Notes on a minibinder against a SIS domain-containing protein

The target is a SIS domain-containing protein from unclassified Bdellovibrionales, and the sequence used may be only one domain of it. SIS domains are best known as folds that bind phosphosugars.

Target sequence: MENIKPETLNKAFNVIETAINSGGRVLIAGNGGSASIADHASCDWSKGTMSKKYKPLPVISLASNVSLMTAIANDFGYDEIFSTQLRILGKGGDVLILISSSGNSPNVLKAAHEARSIGIKTVGLSGFAGGKLMELVDAPVHVEYSNYGVAEDAHQILLHVFSQVLAARRDK
Starting binder, 67 residues: RRPLSLFSREFIESEPIQALIEEFADSDDDSDDWFLDFFERMRDIAEEEFGIDPDNEEFVALLNAAR

This is the structural model for those sequences.
Amino acid sequence: MENIKPETLNKAFNVIETAINSGGRVLIAGNGGSASIADHASCDWSKGTMSKKYKPLPVISLASNVSLMTAIANDFGYDEIFSTQLRILGKGGDVLILISSSGNSPNVLKAAHEARSIGIKTVGLSGFAGGKLMELVDAPVHVEYSNYGVAEDAHQILLHVFSQVLAARRDK
Amino acid sequence: RRPLSLFSREFIESEPIQALIEEFADSDDDSDDWFLDFFERMRDIAEEEFGIDPDNEEFVALLNAAR
């Protein structure tokens, strides 16, 4: 009999909550539309949770510092834009959320490997067939849908809900 | 009916969804079905109070991910 109880959203949520409760930060990264989602989530998780008088969540987007991203891309390669930022500012005990609809973006995969070497737990959000990302991260979240926009919309909804639930639970 | 993506922020921060969030945040429930139950109820609210299509592709994708 096959195991049909996937490590679903509960595992991803628990990995994030554990990191925050232990004093870690949340780092988020993605490309293109997923870069926009990462930036939006950093706003939703910090300022957006303040409107309910919750303590803000400690979130940083790795997709927002254009100067640093382009310097890394120019000097080390575009595949290194997130992993190099982890080496600069990441610390064991942080959690990294990686968003890649294909699950195969090289800079996302390299960030997953770098996070593991530093002691940063990883949550991966993918779409389509899931990609290599689902095999690398500590908490895989596979939104299995063969439409780029639908997968991204689901990722954005999920992160927004996570931020609200995390914020509310911290004030209990 | 309006696509969920256009409403996602307004919908999630609406009073009915915020009340749902507070209910689940206060719960001692630690079941593996926690988020599945949450998103199923969110879908019901979307249909009943906002007229959002409960078979919207994003809800389907999200509920499948919760399983």

Every structure and every outcome in these notes was computed, not measured, so "better" and "worse" refer to predicted interfaces, and whether any of these designs really binds is unknown.

The site on the target was built mainly from two helical stretches. One ran from T8 to N14 and offered L9 and F13 as greasy surface, with N10 and N14 as polar neighbors. The other ran from V150 to R169 and offered I157, L158, V161, F162 and V165, with D153, H160 and Q164 among them. Around these lay the strand residues V141 and H142, the loop residues K5, E7, V143 and Y145, and K172 near the end of the chain.

The starting binder met this surface with four helices. Helix 1 placed I12 against I157, H160 and V161. Helix 2 placed I21 on Q164 and V165, and A25 on A168 and R169. Helix 3 supplied the aromatic residues W34, F35, F38 and F39. Helix 4 brought E57 to Y145, E58 close to D153, and A61, L62, A65 and A66 to the target's surface. In each trial below, mutations were made to the working design, meaning the best one so far.

Trial 1 combined F to Y at position 38 with F to R at position 39, both in helix 3. The variant greatly underperformed the working design in silico, and the working design stayed as it was. Before the change, F38 lay on the target's V161, and F39 on L9, L158 and V161. The model could not place the variant with confidence, so its new contacts cannot be read. A plausible reason is that a charged arginine and a tyrosine hydroxyl suited this greasy patch poorly, though the pair was not separated.

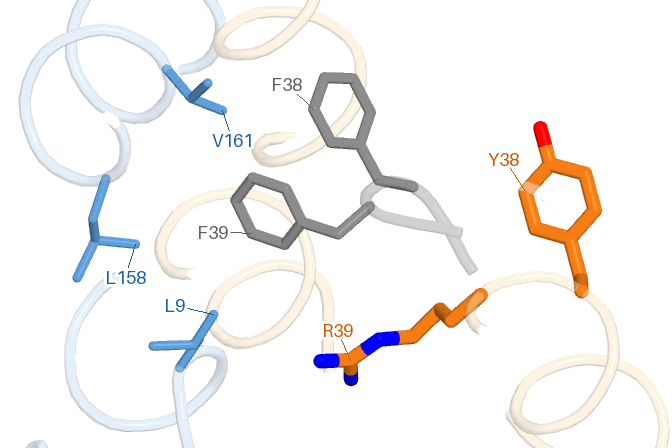
F to Y at position 38 and F to R at position 39, laid onto the earlier design's pose, with target residues L9, L158 and V161; the old side chains are gray, the new ones orange and the target's residues blue. Each close-up shows one of several predicted models, with close polar atoms joined by dashes; the description keeps to bonds found in a majority of the models.

Trial 2 made one mutation, D to I at position 30, in the loop before helix 3. It was predicted to leave affinity about where it was, and it was not carried forward. Neither the aspartate nor the isoleucine held a steady contact with the target. The neighboring W34 gained a contact with F13, but that brought no clear predicted benefit.

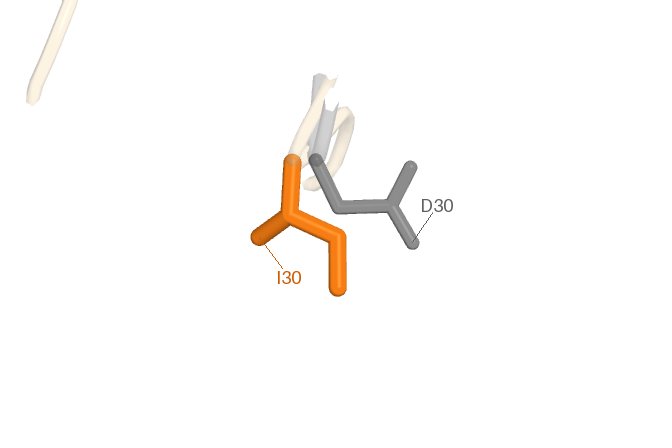
D to I at position 30, with no target residue close enough to be drawn.

Trial 3 changed four positions: Q to L at 18 and E to K at 22 in helix 2, S to K at 27 in the following loop, and E to A at 57 in helix 4. The variant performed about as well as the working design in silico, which was kept. Three hydrogen bonds went with the old side chains: Q18 to Q164, E22 to Y54 and E57 to Y145. A57 still lay against Y145 and V150, while K27 made only a slight contact with R169. New contacts from L6 to I157 and from W34 to N10 may have offset the losses, but the group cannot show what each mutation did.

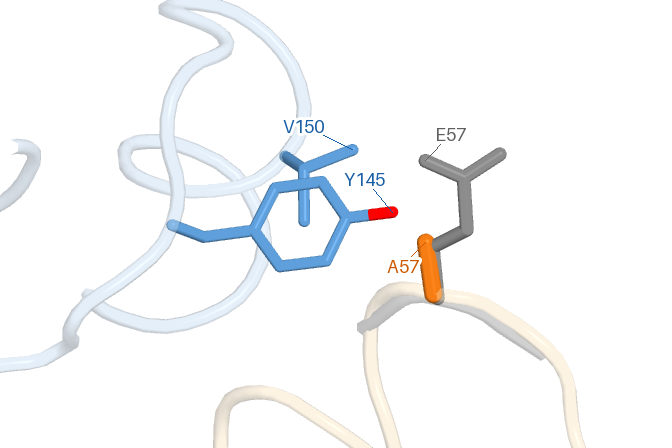
E to A at position 57, with target residues Y145 and V150.

Trial 4 paired D to S at position 32, at the start of helix 3, with E to Q at position 57. No real change in affinity was expected, and the working design remained in place. The binder's backbone at position 32 kept its hydrogen bond to N10 with either side chain. Q57 likewise kept the hydrogen bond to Y145 and the contacts with Y145 and V150. Both substitutes were polar, and the listed contacts survived the loss of two negative charges.

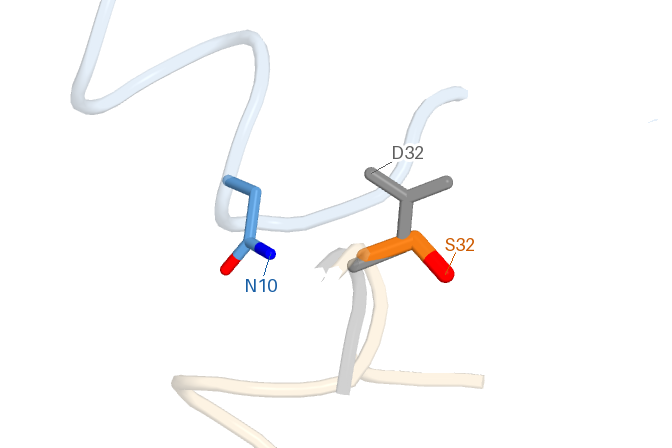
D to S at position 32, with target residue N10.

Trial 5 tested I to V at position 21, in the middle of helix 2. The result was level with the working design, so nothing was carried forward. V21 rested on Q164 and V165 just as I21 had, and E13, F35 and F38 gained contacts nearby. Valine is slightly smaller but equally greasy, which probably explains why so little changed.

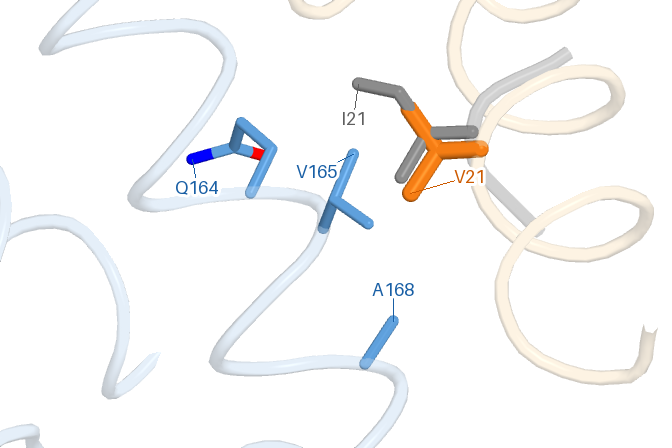
I to V at position 21, with target residues Q164, V165 and A168.

Trial 6 returned to that position with I to N at 21, together with S to Y at position 5 in the loop leading to helix 1. This variant underperformed in silico, and the working design was retained. S5 had made only a marginal contact with D153, whereas I21 had covered Q164 and V165. The variant's pose was too uncertain to read. Polar asparagine was probably a poor partner for V165, but the tyrosine may also have contributed.

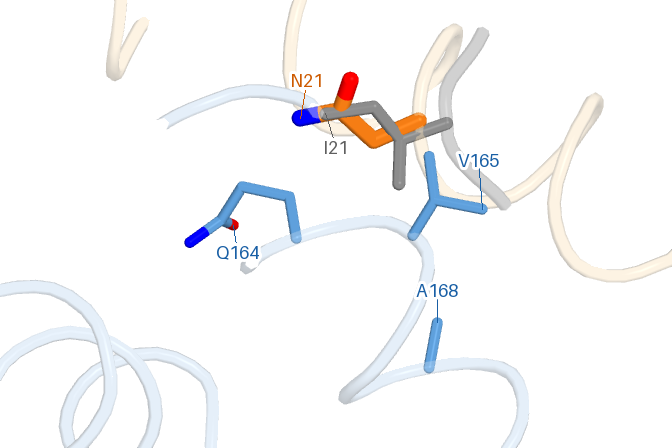
I to N at position 21, with target residues Q164, V165 and A168.

Trial 7 made four mutations: A to D at position 25 in helix 2, W to D at 34 and F to Y at 35 in helix 3, and A to T at 66 in helix 4. It was expected to reduce affinity severely, and it was set aside. A25 had touched A168 and R169, W34 had covered V165, F35 had reached L9, N10, F13 and F162, and A66 had sat on L9. No trustworthy pose replaced these contacts. Two new acids and an added hydroxyl in a largely greasy area may have been costly, but the blame cannot be divided among the four.

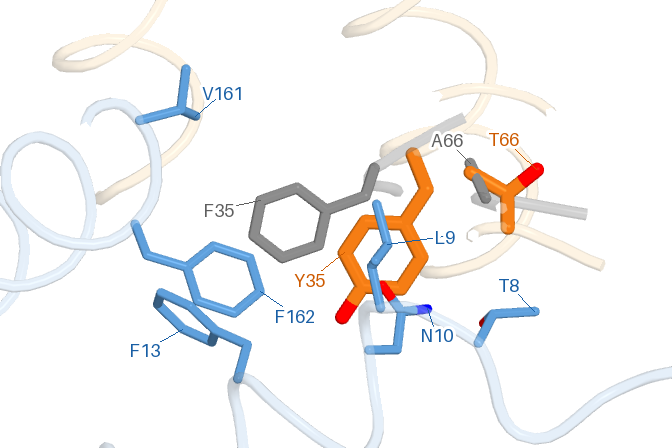
F to Y at position 35 and A to T at position 66, laid onto the earlier design's pose, with target residues T8, L9, N10, F13, V161 and F162.

Trial 8 joined F to S at position 7, in the loop before helix 1, with E to V at position 58 in helix 4. The variant outperformed its predecessor in silico and became the working design. Position 7 had no steady contact before or after. E58 had been close to D153, a residue of the same charge, while V58 lay against D153 without that repulsion. Relief of the charge clash is a likely reason, although the two mutations were not tested apart.

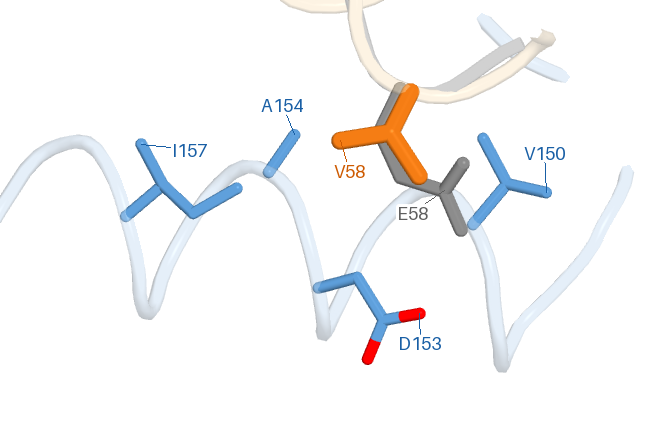
E to V at position 58, with target residues V150, D153, A154 and I157.

Trial 9 combined E to N at position 13 in helix 1 with A to I at position 65 in helix 4. The outcome was a predicted loss of affinity, and the working design did not change. N13 exchanged a hydrogen bond to H160 for one to Q164. I65 touched L9 and V141 as well as V143, yet contacts elsewhere disappeared, including those of R9 with H160 and A61 with Y145. More contact at one position did not make a better interface overall, and the pair leaves the cause open.

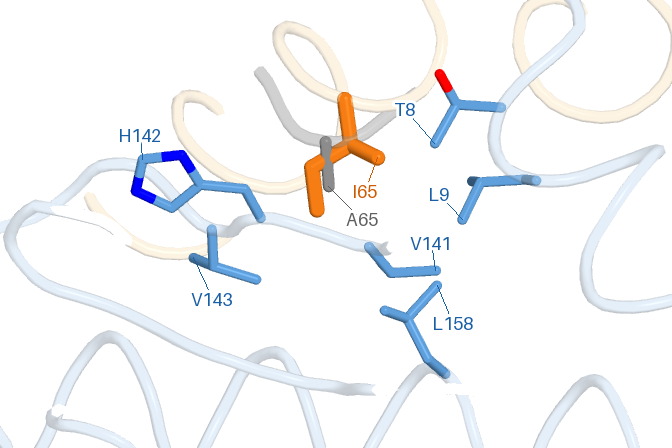
A to I at position 65, with target residues T8, L9, V141, H142, V143 and L158.

Trial 10 paired L to P at position 4, in the first loop, with F to W at position 35 in helix 3. It was expected to enhance affinity, and it was carried forward. Position 4 held no steady contact in either version. W35 kept the contacts of F35 with L9, N10, F13 and F162 and added V161 and V165. The larger aromatic surface probably helped, though the proline's share is unknown.

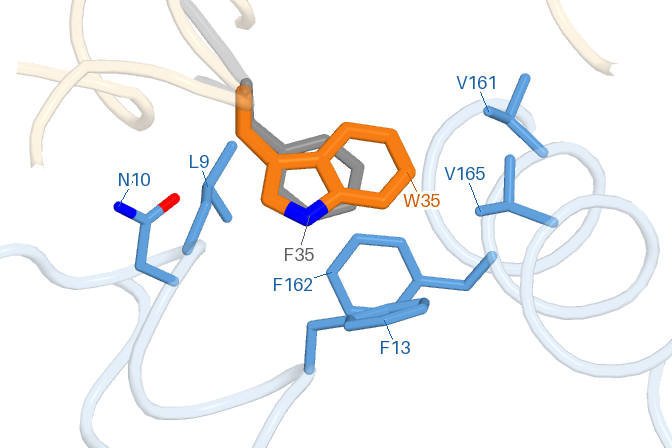
F to W at position 35, with target residues L9, N10, F13, V161, F162 and V165.

Trial 11 brought back D to I at position 30, now alongside A to V at position 65. The combination outperformed the working design in silico and replaced it. I30 now lay against F13 and R169, and its backbone hydrogen-bonded to N10. V65 touched L9 as well as V143. Added greasy contact at both positions is a reasonable explanation, but the trial does not say which mutation mattered more.

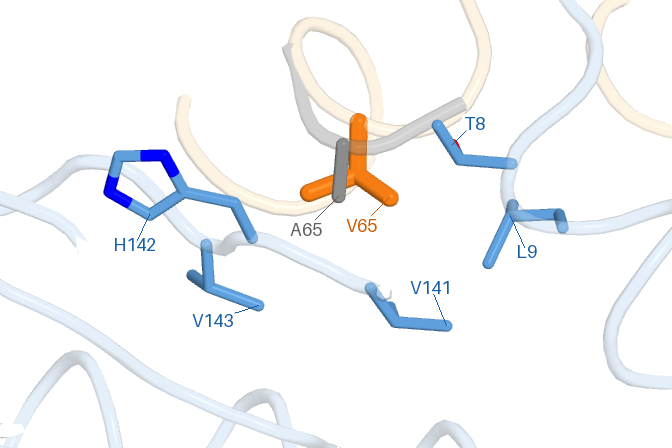
A to V at position 65, with target residues T8, L9, V141, H142 and V143.

Trial 12 changed the helix 3 pair again, with F to M at position 38 and F to Q at position 39. Predicted affinity fell sharply, and the variant was dropped. M38 left V161 and only grazed V165. Q39 kept L9 but lost L158 and V161, and its side chain hydrogen-bonded to the backbone of I4. One new polar contact probably could not repay the greasy surface lost by the pair.

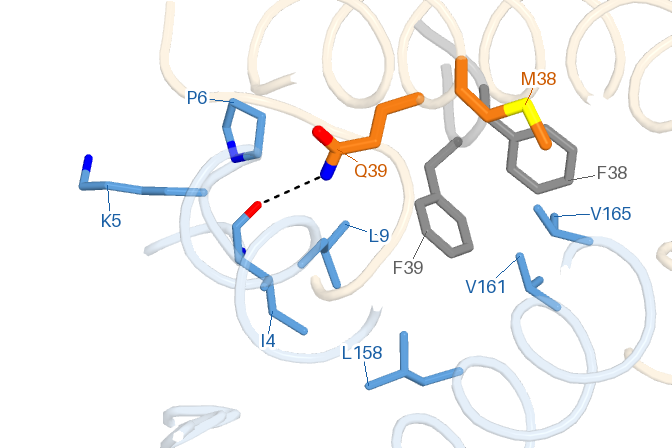
F to M at position 38 and F to Q at position 39, with target residues I4, K5, P6, L9, L158, V161 and V165.

Trial 13 used F to M at position 38 and F to L at position 39, plus E to G at 57 and L to N at 62 in helix 4. The variant underperformed in silico, so the previous design stood. M38 contacted V165 instead of V161, and L39 kept only a weak touch on L9. G57 lost Y145 and V150, while N62 kept A154 but gave up I157 and L158. Less side-chain surface across the two helices fits the result, without singling out one mutation.

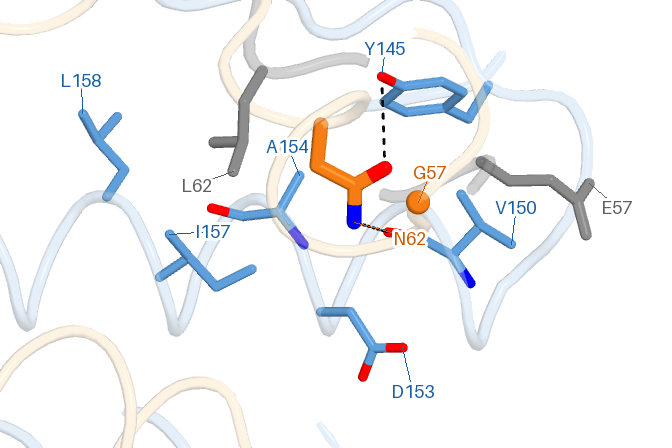
L to N at position 62 and E to G at position 57, with target residues Y145, V150, D153, A154, I157 and L158.

Trial 14 comprised L to P at position 6 in the first loop, I to L at 12 in helix 1, W to K at 34 in helix 3, and V to T at 60 in helix 4. This set was predicted to improve affinity and became the working design. L12 kept the contacts with I157 and H160, and P6 just reached I157. K34 gave up the tryptophan's contact with V165, while position 60 had no steady contact either way. S7 gained D153 and I157, and F24 gained V165. These shifts do not clearly explain the gain.

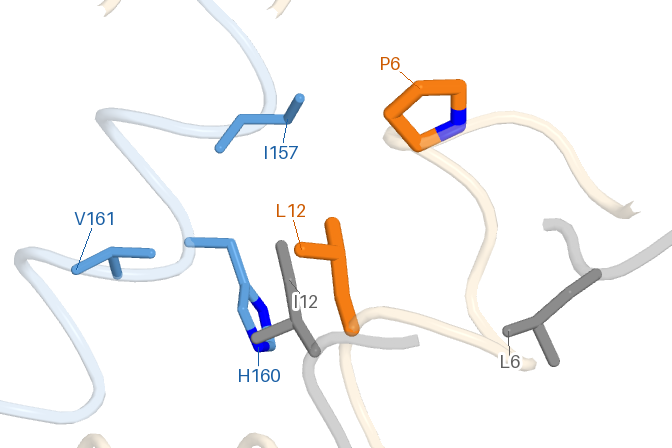
I to L at position 12 and L to P at position 6, with target residues I157, H160 and V161.

Trial 15 gathered D to Q at position 26 in helix 2 with E to M at 57, A to I at 61 and V to W at 65 in helix 4. It did far worse than the working design in the predictions and was not adopted. Q26 lost a salt bridge with K172, though its backbone hydrogen-bonded there. I61 and W65 both touched more target residues than before, yet D32 lost its hydrogen bonds to E7, T8 and L9. The added bulk in helix 4 may have disturbed the fit, but four mutations changed at once.

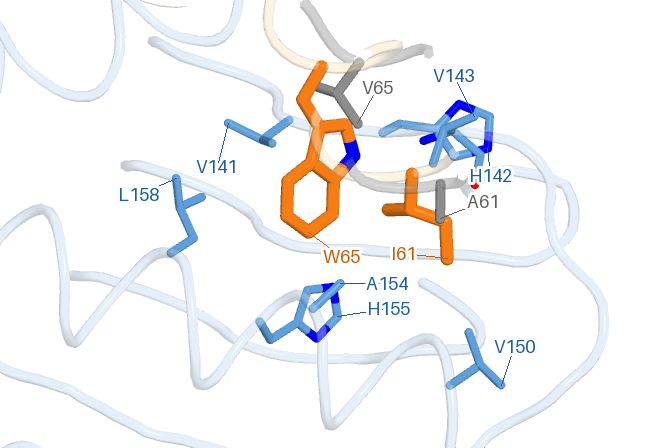
V to W at position 65 and A to I at position 61, with target residues V141, H142, V143, V150, A154, H155 and L158.

Trial 16 mutated A to G at position 25 in helix 2, D to N at 28 in the next loop, and D to W at 33 and W to L at 35 in helix 3. The variant was expected to bind much more weakly, and the working design was kept. G25 retained only faint contacts, and N28, like D28, just brushed R169. W33 replaced a salt bridge to K5 with a slight touch on P6. L35 kept L9 and N10 but lost F13, V161 and F162. Losing a charge pair and an aromatic surface together is a plausible cause, not a proven one.

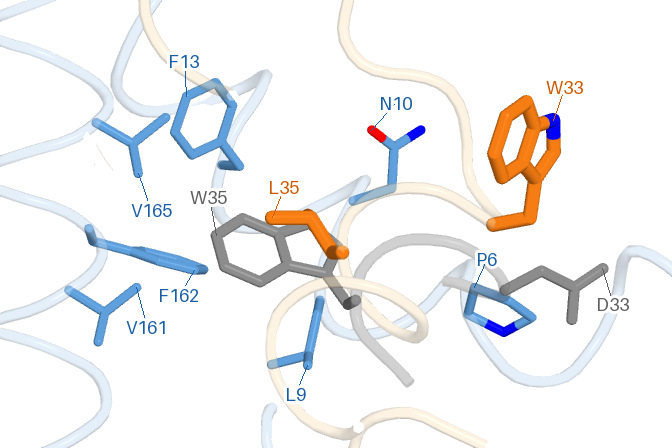
W to L at position 35 and D to W at position 33, with target residues P6, L9, N10, F13, V161, F162 and V165.

Trial 17 made a single mutation, F to L at position 24 in helix 2. It outperformed the working design in silico and took its place. The direct contact actually shrank, since F24 had rested on V165 and L24 only skimmed it. Elsewhere, E13 regained its hydrogen bond to H160, and E22 formed a salt bridge with K172. Those opposite charges may have helped, but the contacts do not show why this mutation brought them about.

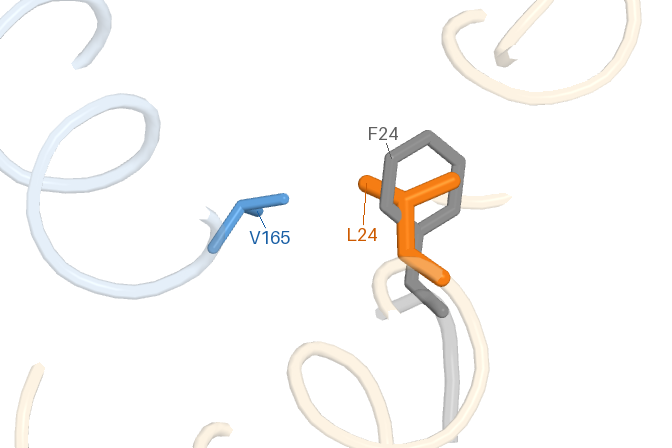
F to L at position 24, with target residue V165.

The design left standing after trial 17 was the overall best, and it was predicted to be far better than the starting binder.

Final design: RRPPSPSSREFLESEPIQALIEELADSDDISDDKWLDFFERMRDIAEEEFGIDPDNEVFTALLNVAR

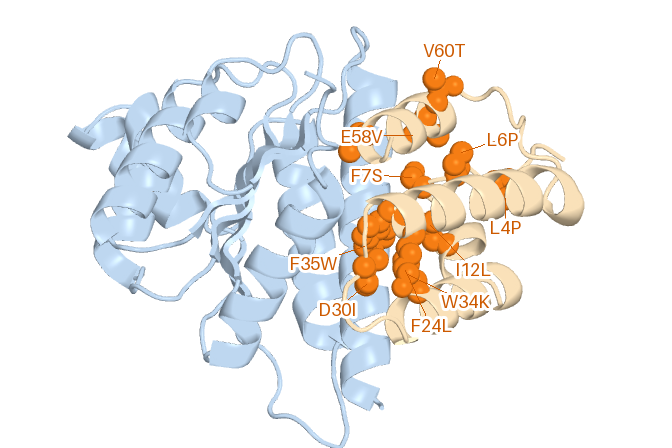
The whole final complex, with the target in pale blue, the binder in pale orange, and the side chains that differ from the start as orange spheres.

The predictions favor a binder that covers the greasy surface formed by L9, F13, I157, L158, V161, F162 and V165. Helix 3 carried much of this work. Position 35 favored a large aromatic side chain, with tryptophan in the best design, while tyrosine and leucine appeared only in losing groups. Phenylalanine was the best choice seen at 38 and 39, where every replacement lowered the ranking, although the two were always changed together. Position 21 accepted isoleucine or valine, and asparagine there came with a loss.

In helix 4, the predictions favor valine at 58, facing D153, over an acid that sits close to it. Position 65 seemed to want modest size: valine appeared in a winning pair, while isoleucine and tryptophan appeared in losing groups. A small alanine at 61 and a greasy leucine at 62 remained in the best design, but their replacements were tested only in company. Position 57 tolerated glutamine and alanine, whereas glycine and methionine came with losses.

Around the rim, charge and polarity should match the target. The final model paired D33 with K5, and E22 and D26 with K172, while E13 hydrogen-bonded to H160. The side chain of D32 hydrogen-bonded to the backbone of T8, L9 and N10. These are reasonable contacts to keep, but not proven necessities, since early changes at 18, 22 and 32 made little predicted difference. Above all, the predictions advise against placing charge in the greasy center, putting acids beside D153, or adding bulk simply to touch more of the target.